# Fitting a nanobody to the helical face of Zeta toxin

A phenylalanine stands out from one helix of Zeta toxin from Alphaproteobacteria, with methionines nearby and charged residues toward the edges of the site. This ring and its surroundings are the target for a 118-residue nanobody.

Target sequence: MAEAAFHLICGSTGAGKSTYAQALASDLGGLYFAIDRWMVTLFWQDSPQPIEFDWTMARIDRCEAMIFETAKQAVSIGVPAILDLGFTKSAHRQKFAKLAAEAQIPVVLHVLDVPVEERWARVEGRNANKGDTYAMEVDRSMFDFVETMWELPDAVEMNALNGLLVRA

Starting nanobody: QVQLQESGGGLVQAGGSLRLSCAASAAISFRFSMGWYRQAPGKERAAAAAASSGGNTYAADSVKGRFTISRDNAKNTVYLQMNSLKPEDTAVYYCAASIGAFAGGFYWGQGTQVTVSS

A model of the two together, with the target as the first chain:
């Protein structure tokens, strides 16, 4: 039987979160929630140009709220929920862990801990293999800038959230 | 709408110091990394330094040891202390904020000119 819990997927740029999360959902017979897909489908066609901070954050918050409610319903009928919502920062993981605890839903944290230079090599390879048809290139400057957001769970968080270290 | 506003640029002699500030006009999510890009004449814009609300920082090799980034989360402000300035630090410095690749990009300030003379 599928395990009815919230599976939180975290890792930094180039860690392979989406690929891992989709495989996990298939293996568990669960529902996959990718906030990026929700944002693109529901909102991005209407985005202001240039993109505005308040506009973006309001819609991220709406997506997270609806994803949480839908994931809660899934678990209530025995269906695992796989949450691919970024989760790079500890405070974000703790927000969802608190909400899950209030709903009496178990949490499993999946940590894709791939060394920074290996992740860069993967990103660099994707840029090269996608060539002139690739829609978005992440250069090293951008990669390094956003790496500051990555907060690897410590032993306390891993124990509290039933953490699993994943080599993707 | 939240705006990023830079201040503190200007003309300074080599060896001198400047402190840049970038304030968000309203509360900015602690989930954002904030920092500074710079664009020297004839070059591409590149990250100089960045800080998360959790204290992680980045500084480009070319400025490491000379530039110090700090962040006041209560004021939604990031500071760049630039010491031992060199003529090659001459650039337009842009405040930037990003939530990572998830959000599809960066939010930019208008830029402030830093000019380092000999």
């Amino acid at each position: 039987m599928a395990e009815a819990a919230f599976h939180l997927i975290c890792g930094s740029t180039g860690a392979g979160k989406s690929t891992y999360a989709q495989a996990l959902a298939s293996d568990l017979g669960g529902l996959y929630f990718a906030i990026d897909r929700w944002m693109v489908t529901l909102f991005w066609q209407d985005s202001p140009q240039p993109i505005e901070f308040d506009w973006t954050m309001a819609r991220i918050d709406r997506c997270e709220a609806m994803i949480f409610e839908t994931a809660k319903q899934a678990v209530s009928i025995g269906v695992p929920a796989i949450l691919d919502l970024g989760f790079t920062k500890s405070a974000h993981r703790q927000k969802f862990a608190k909400l899950a605890a209030e709903a009496q839903i178990p949490v499993v944290l999946h940590v894709l801990d791939v060394p920074v230079e290996e992740r860069w090599a993967r990103v660099e390879g994707r840029n090269a293999n996608k060539g002139d048809t690739y829609a978005m290139e992440v250069d090293r400057s951008m990669f390094d800038f956003v790496e500051t957001m990555w907060e690897l769970p410590d032993a306390v968080e891993m124990n509290a959230l039933n953490g699993l270290l994943v080599r993707a | 709408q939240v705006q990023l506003q830079e201040s503190g640029g200007g003309l300074v002699q080599a060896g001198g110091s400047l402190r840049l500030s970038c304030a968000a006009s309203a509360a900015i999510s602690f989930r954002f990394s904030m920092g500074w890009y710079r664009q020297a004449p004839g070059k591409e814009r590149a990250a100089a330094a960045a800080a998360s609300s959790g204290g992680n920082t980045y500084a480009a090799d070319s400025v490491k040891g000379r530039f110090t980034i700090s962040r006041d989360n209560a004021k939604n402000t990031v500071y760049l202390q630039m010491n031992s300035l060199k003529p090659e630090d001459t650039a337009v410095y842009y405040c930037a904020a990003s939530i990572g690749a998830f959000a599809g990009g960066f939010y930019w300030g208008q830029g402030t000119q830093v000019t380092v003379s000999s």

The structures and all effects on binding come from a prediction model, so they are plausible guesses and not measurements. Residues are numbered sequentially along each chain, not by an antibody scheme.

The phenylalanine is the target's F145. In the starting design, the nanobody surrounds it with Y37, A47, A50, A96, S98 and F106. A second target ring, F53, meets the nanobody's V2, F32 and Y107, while the nanobody's R31 forms a salt bridge with the target's E64. Every change below is made in the nanobody, and each mutant is built on and compared with the current lead, initially the starting design.

## 1. Y58Q

Y58, in CDR2, rests against the target's D144. Replacing it with glutamine is predicted to diminish binding sharply, and the change is dropped. The model finds no convincing placement for the mutant, so there are no new contacts to read. A flexible amide may be a poor substitute for a broad, rigid ring lying against the helix.

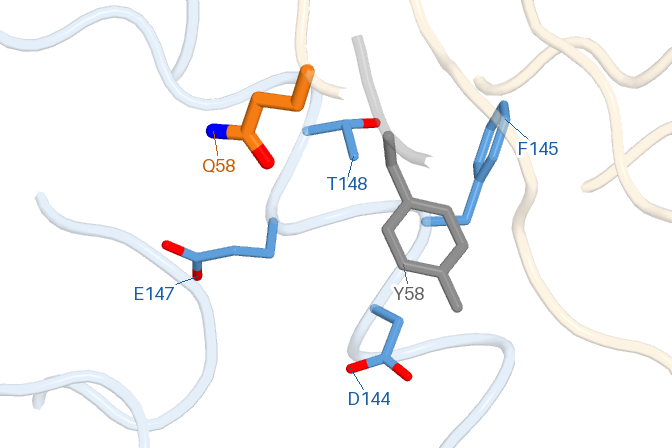
Y58Q near the target's D144, F145 and T148, with the old side chain gray, the new one orange and target residues blue. Dashes in these pictures mark polar contacts in a single prediction; the text counts only contacts that most of the models share.

## 2. G100I

G100, in CDR3, only grazes the target's V146 and M149. With isoleucine here, the mutant comes out far behind in the prediction, and its position on the target becomes uncertain. Hydrophobic neighbors might seem to invite a larger side chain, but there may be no room, or the loop may need a backbone shape that glycine adopts more easily.

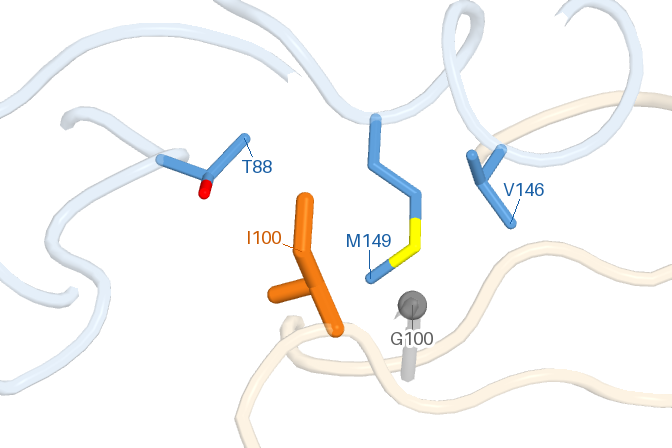
G100I beside the target's T88, V146 and M149.

## 3. F30D, A50L and Y58W

F30 in CDR1 lies against the target's A91, while A50 and Y58 in CDR2 touch its F145 and D144, respectively. The three changes together are strongly disfavored by the calculation, which yields no reliable complex. Leucine and tryptophan both add bulk along the same helix, so crowding is plausible, but this mutant cannot show which change is responsible.

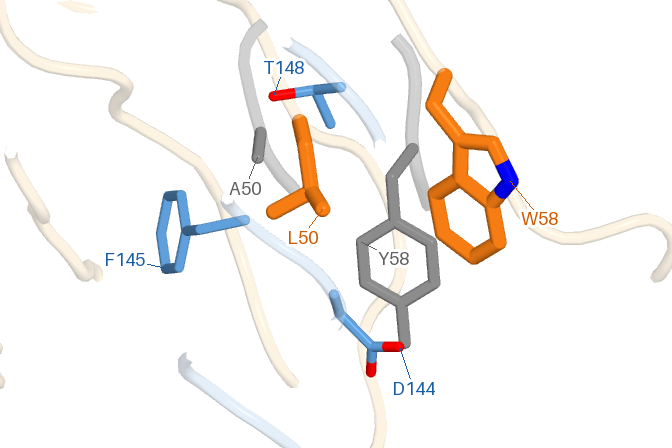
A50L and Y58W facing the target's D144, F145 and T148.

## 4. F32Y, I99N and A101V

F32 in CDR1 sits against the target's F53 and M57. In CDR3, I99 brushes the target's M57, I60 and M149, and A101 has no consistent partner. The combined mutant is expected to be a much weaker binder, and no dependable arrangement emerges. F32Y and I99N both bring polar groups into oily surroundings, a possible cost that cannot be separated from the effect of A101V.

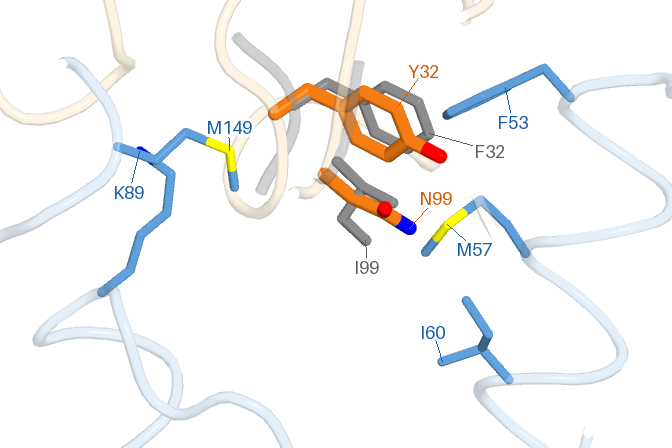
F32Y and I99N among the target's F53, M57, I60 and M149.

## 5. G35N

G35, at the end of CDR1, makes only glancing contact with the target's F145. The asparagine mutant is predicted to bind far more weakly, and the model cannot settle on how it docks. Glycine's lack of a side chain probably leaves space for the target's ring, space that an amide would invade.

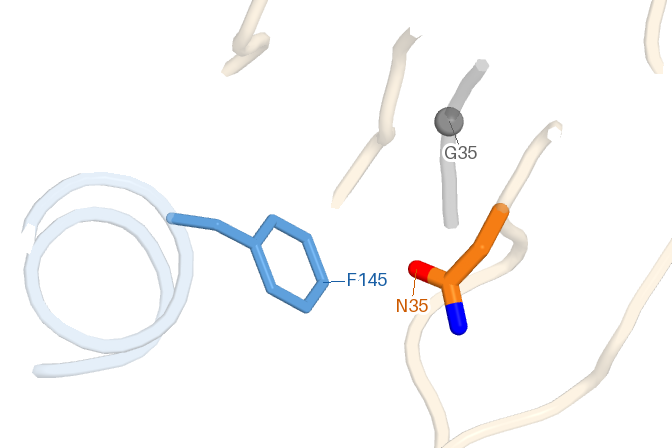
G35N next to the target's F145.

## 6. S98L

S98, in CDR3, also lies against the target's F145. Leucine in its place is predicted to diminish binding greatly, leaving no trustworthy complex to inspect. Leucine usually pairs well with phenylalanine, so size is the likelier problem: where serine already reaches the ring, a larger group may push it away.

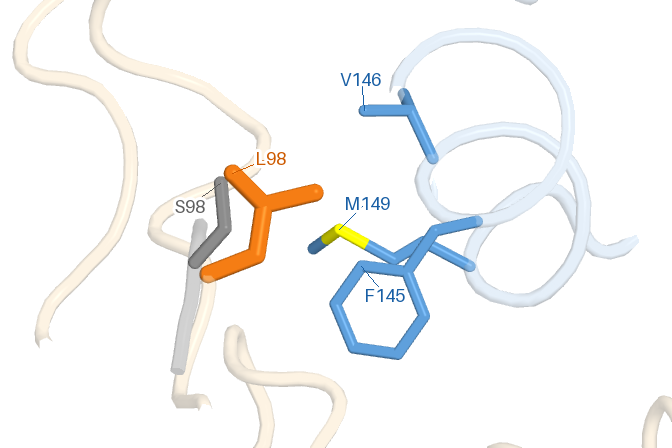
S98L near the target's F145, V146 and M149.

## 7. A27F, F32W and F102I

In CDR1, A27 skims the target's F53, and F32 contacts both that ring and the target's M57. F102 in CDR3 touches the target's M39. This mutant comes out well behind in the prediction, with no clear binding geometry. Two enlarged side chains might compete for room around the target's F53, or isoleucine might lack the reach of F102; the effects cannot be told apart.

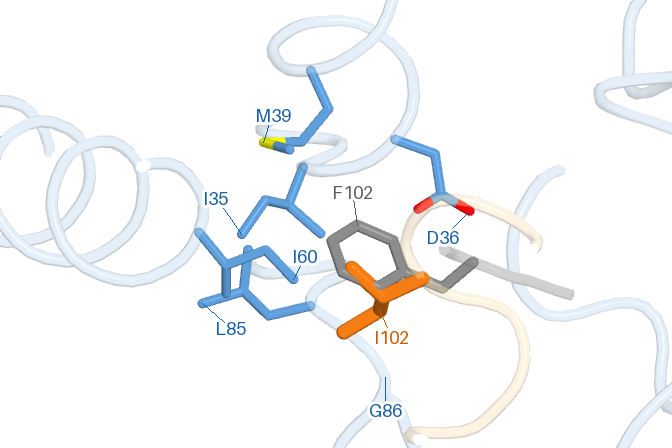
F102I with the target's D36, M39 and I60 among its neighbors.

## 8. A50H

A50 in CDR2 presents its methyl group to the target's F145. Histidine here is heavily disfavored by the calculation, and the nanobody is no longer placed with any certainty. Both histidine and the earlier leucine are much larger than alanine, which suggests limited space, though only histidine is tested alone.

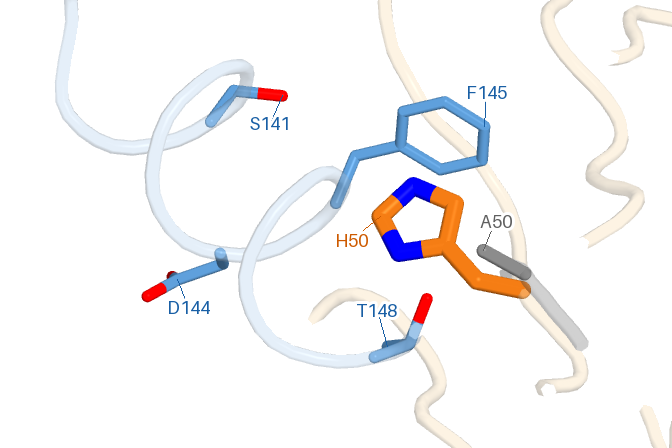
A50H beside the target's S141, D144, F145 and T148.

## 9. I28M, G35I and F106Y

In CDR1, I28 has no lasting contact and G35 just reaches the target's F145. F106 in CDR3 nestles against the target's M142, F145 and V146. With all three changed, the design is expected to be a far weaker binder, and the model offers no credible docking. G35I fits the crowding suggested by G35N, but the new hydroxyl at 106 could also be costly in so hydrophobic a spot.

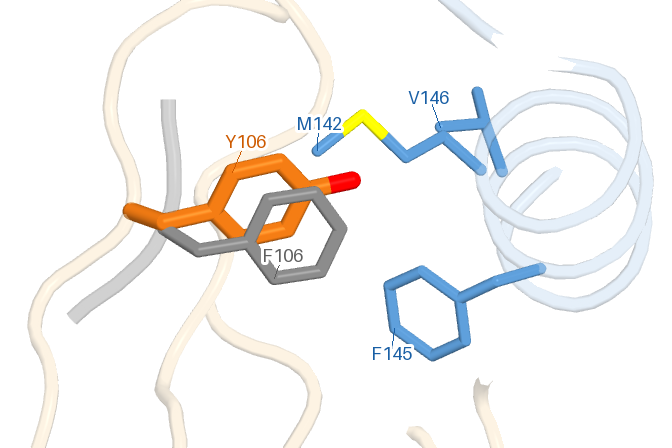
F106Y against the target's M142, F145 and V146.

## 10. F30D

Here the CDR1 phenylalanine that touches the target's A91 is changed on its own. The aspartate is predicted to boost binding, and this mutant becomes the current lead.

D30 gives up the contact with the target's A91 and only lightly touches its K89. A negative charge near that lysine may help, although no salt bridge appears and the contacts do not fully explain the gain. The result also points to A50L, Y58W or both as the likely trouble in mutant 3.

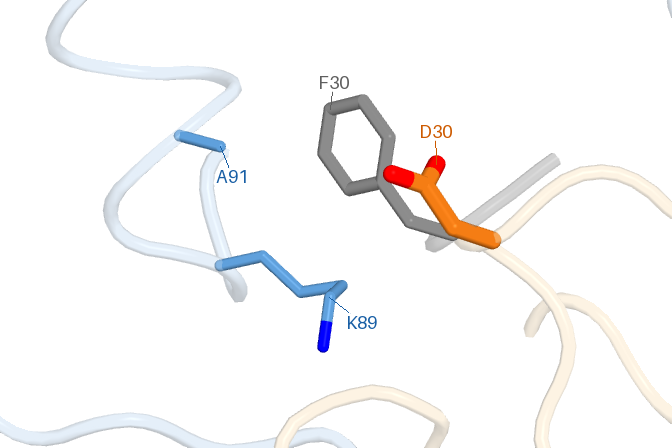
F30D near the target's K89 and A91.

## 11. S33D

In the current lead, S33 in CDR1 lies against the target's F145 and M149 and hydrogen-bonds to its T148. The aspartate mutant is predicted to bind much more weakly and is set aside.

D33 forms a salt bridge with the target's K89 and still touches its M149, but loses the other two partners. Elsewhere, the nanobody's Y58 gains contact with the target's T148, its A47 stops packing against the target's S141 and F145, and its S52 loses a hydrogen bond to the target's T148 backbone. The charge seems to shift the nanobody off its seat, at a cost the salt bridge does not repay.

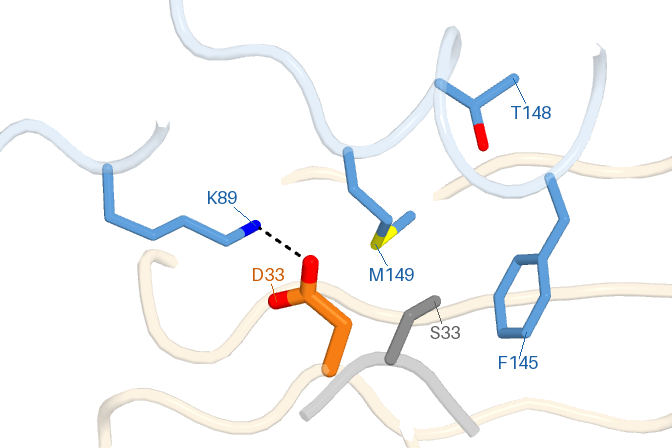
S33D among the target's K89, F145, T148 and M149.

## 12. S52G

The nanobody's S52, in CDR2, rests on the target's T148 and hydrogen-bonds to that residue's backbone. Glycine here is favored by the calculation, so the current lead now carries F30D and S52G.

G52 makes only faint contact with the target's T148, and the nanobody's N56 also loses its hydrogen bond to that backbone. Meanwhile, the nanobody's S33 gains one to the backbone of the target's M149. Removing the side chain may let the loops settle more comfortably around the end of the helix, though the contacts alone give no clear reason.

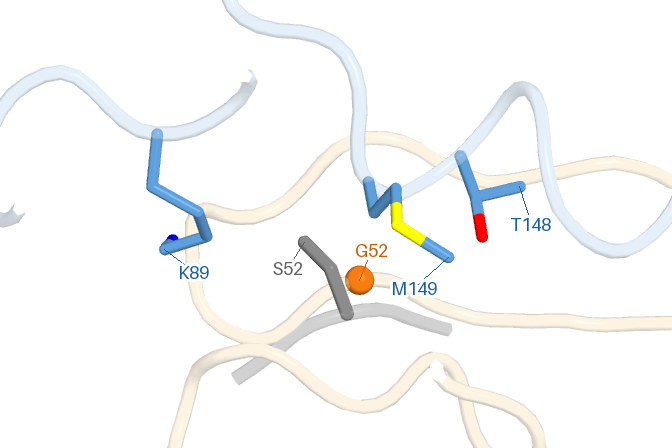
S52G near the target's K89, T148 and M149.

## 13. A96Y

A96, at the base of CDR3, touches the target's F145. Tyrosine in this position comes out far behind in the prediction, with no well-defined complex. Ring stacking requires space, and the tyrosine probably occupies the very hollow that the target's ring needs.

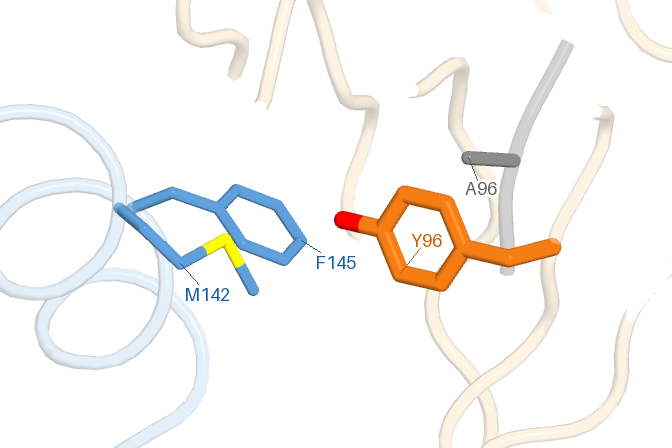
A96Y beside the target's M142 and F145.

## 14. I99Q

I99 in CDR3 lightly contacts the target's M57, I60 and M149. Glutamine is predicted to diminish binding, and isoleucine stays.

Q99 still brushes the target's I60 and M149 but no longer its M57. An amide probably gains little among these nonpolar side chains to offset the water it sheds. That reading also fits I99N in mutant 4.

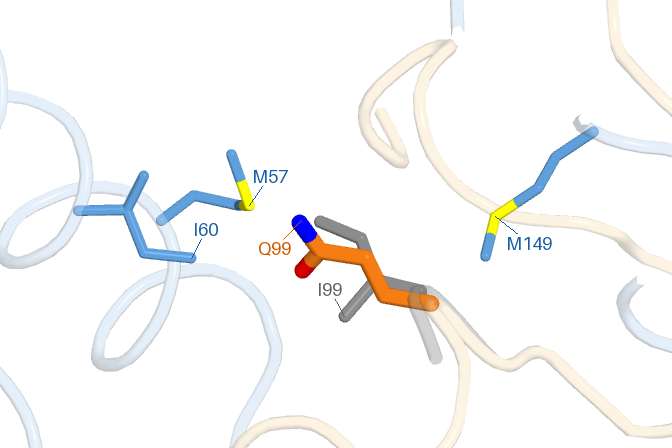
I99Q among the target's M57, I60 and M149.

## 15. S33A, Y58F and A101V

S33 in CDR1 touches the target's F145 and hydrogen-bonds to its T148 and the backbone of its M149. Y58 in CDR2 rests on the target's D144, and A101 in CDR3 now grazes the target's M136 and V138. The triple mutant is expected to be a stronger binder, and all three changes enter the current lead.

A33 trades the hydrogen bonds for packing against the target's F145 and M149. F58 keeps the contact with the target's D144, suggesting that the ring matters more than the hydroxyl. V101 now sits against the target's V138 and M142. Better nonpolar fit is a reasonable explanation, but no single change can be credited.

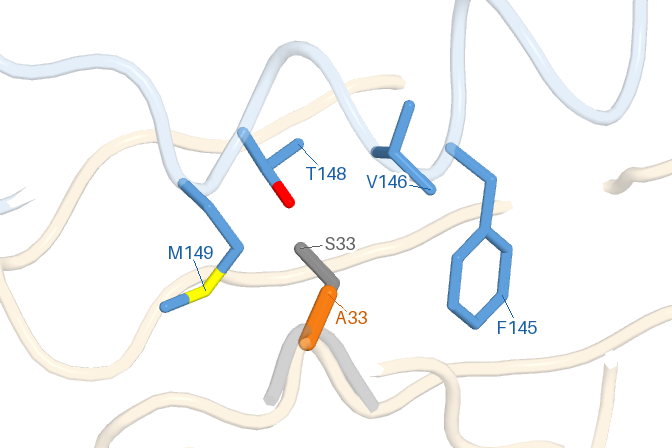
S33A near the target's F145, V146, T148 and M149.

## What the predictions favor for this target

The best design is mutant 15, which carries F30D, S33A, S52G, Y58F and A101V. It has a confidently modelled interface and is predicted to bind far more tightly than the starting nanobody.

Final nanobody: QVQLQESGGGLVQAGGSLRLSCAASAAISDRFAMGWYRQAPGKERAAAAAAGSGGNTFAADSVKGRFTISRDNAKNTVYLQMNSLKPEDTAVYYCAASIGVFAGGFYWGQGTQVTVSS

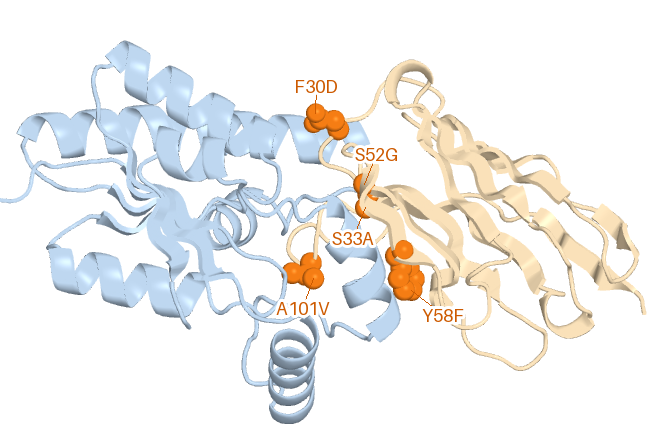
The final complex, with the target pale blue, the nanobody pale orange and side chains that differ from the start as orange spheres.

Above all, the predictions favor leaving room for the target's F145. The nanobody lines that hollow with small residues, A33, G35, A50, A96 and S98, flanked by the rings of Y37 and F106. Every mutant that enlarges one of those small residues is strongly disfavored.

Around the hollow, the calculation favors nonpolar side chains: a ring at nanobody position 58 against the target's D144, isoleucine at 99 and, as part of a combination, valine at 101 against the target's V138 and M142. It also prefers glycine at 52 and 100. The nanobody's F32 and Y107 continue to cover the target's F53, and its R31 keeps the salt bridge with the target's E64, though none of these three is tested alone.

Added charge is favored at nanobody position 30, near the target's K89, but not at 33, closer to the core. The predictions advise against bulk around the target's F145, amides in place of the nanobody's ring at 58 or isoleucine at 99, and a salt bridge gained at the expense of central packing.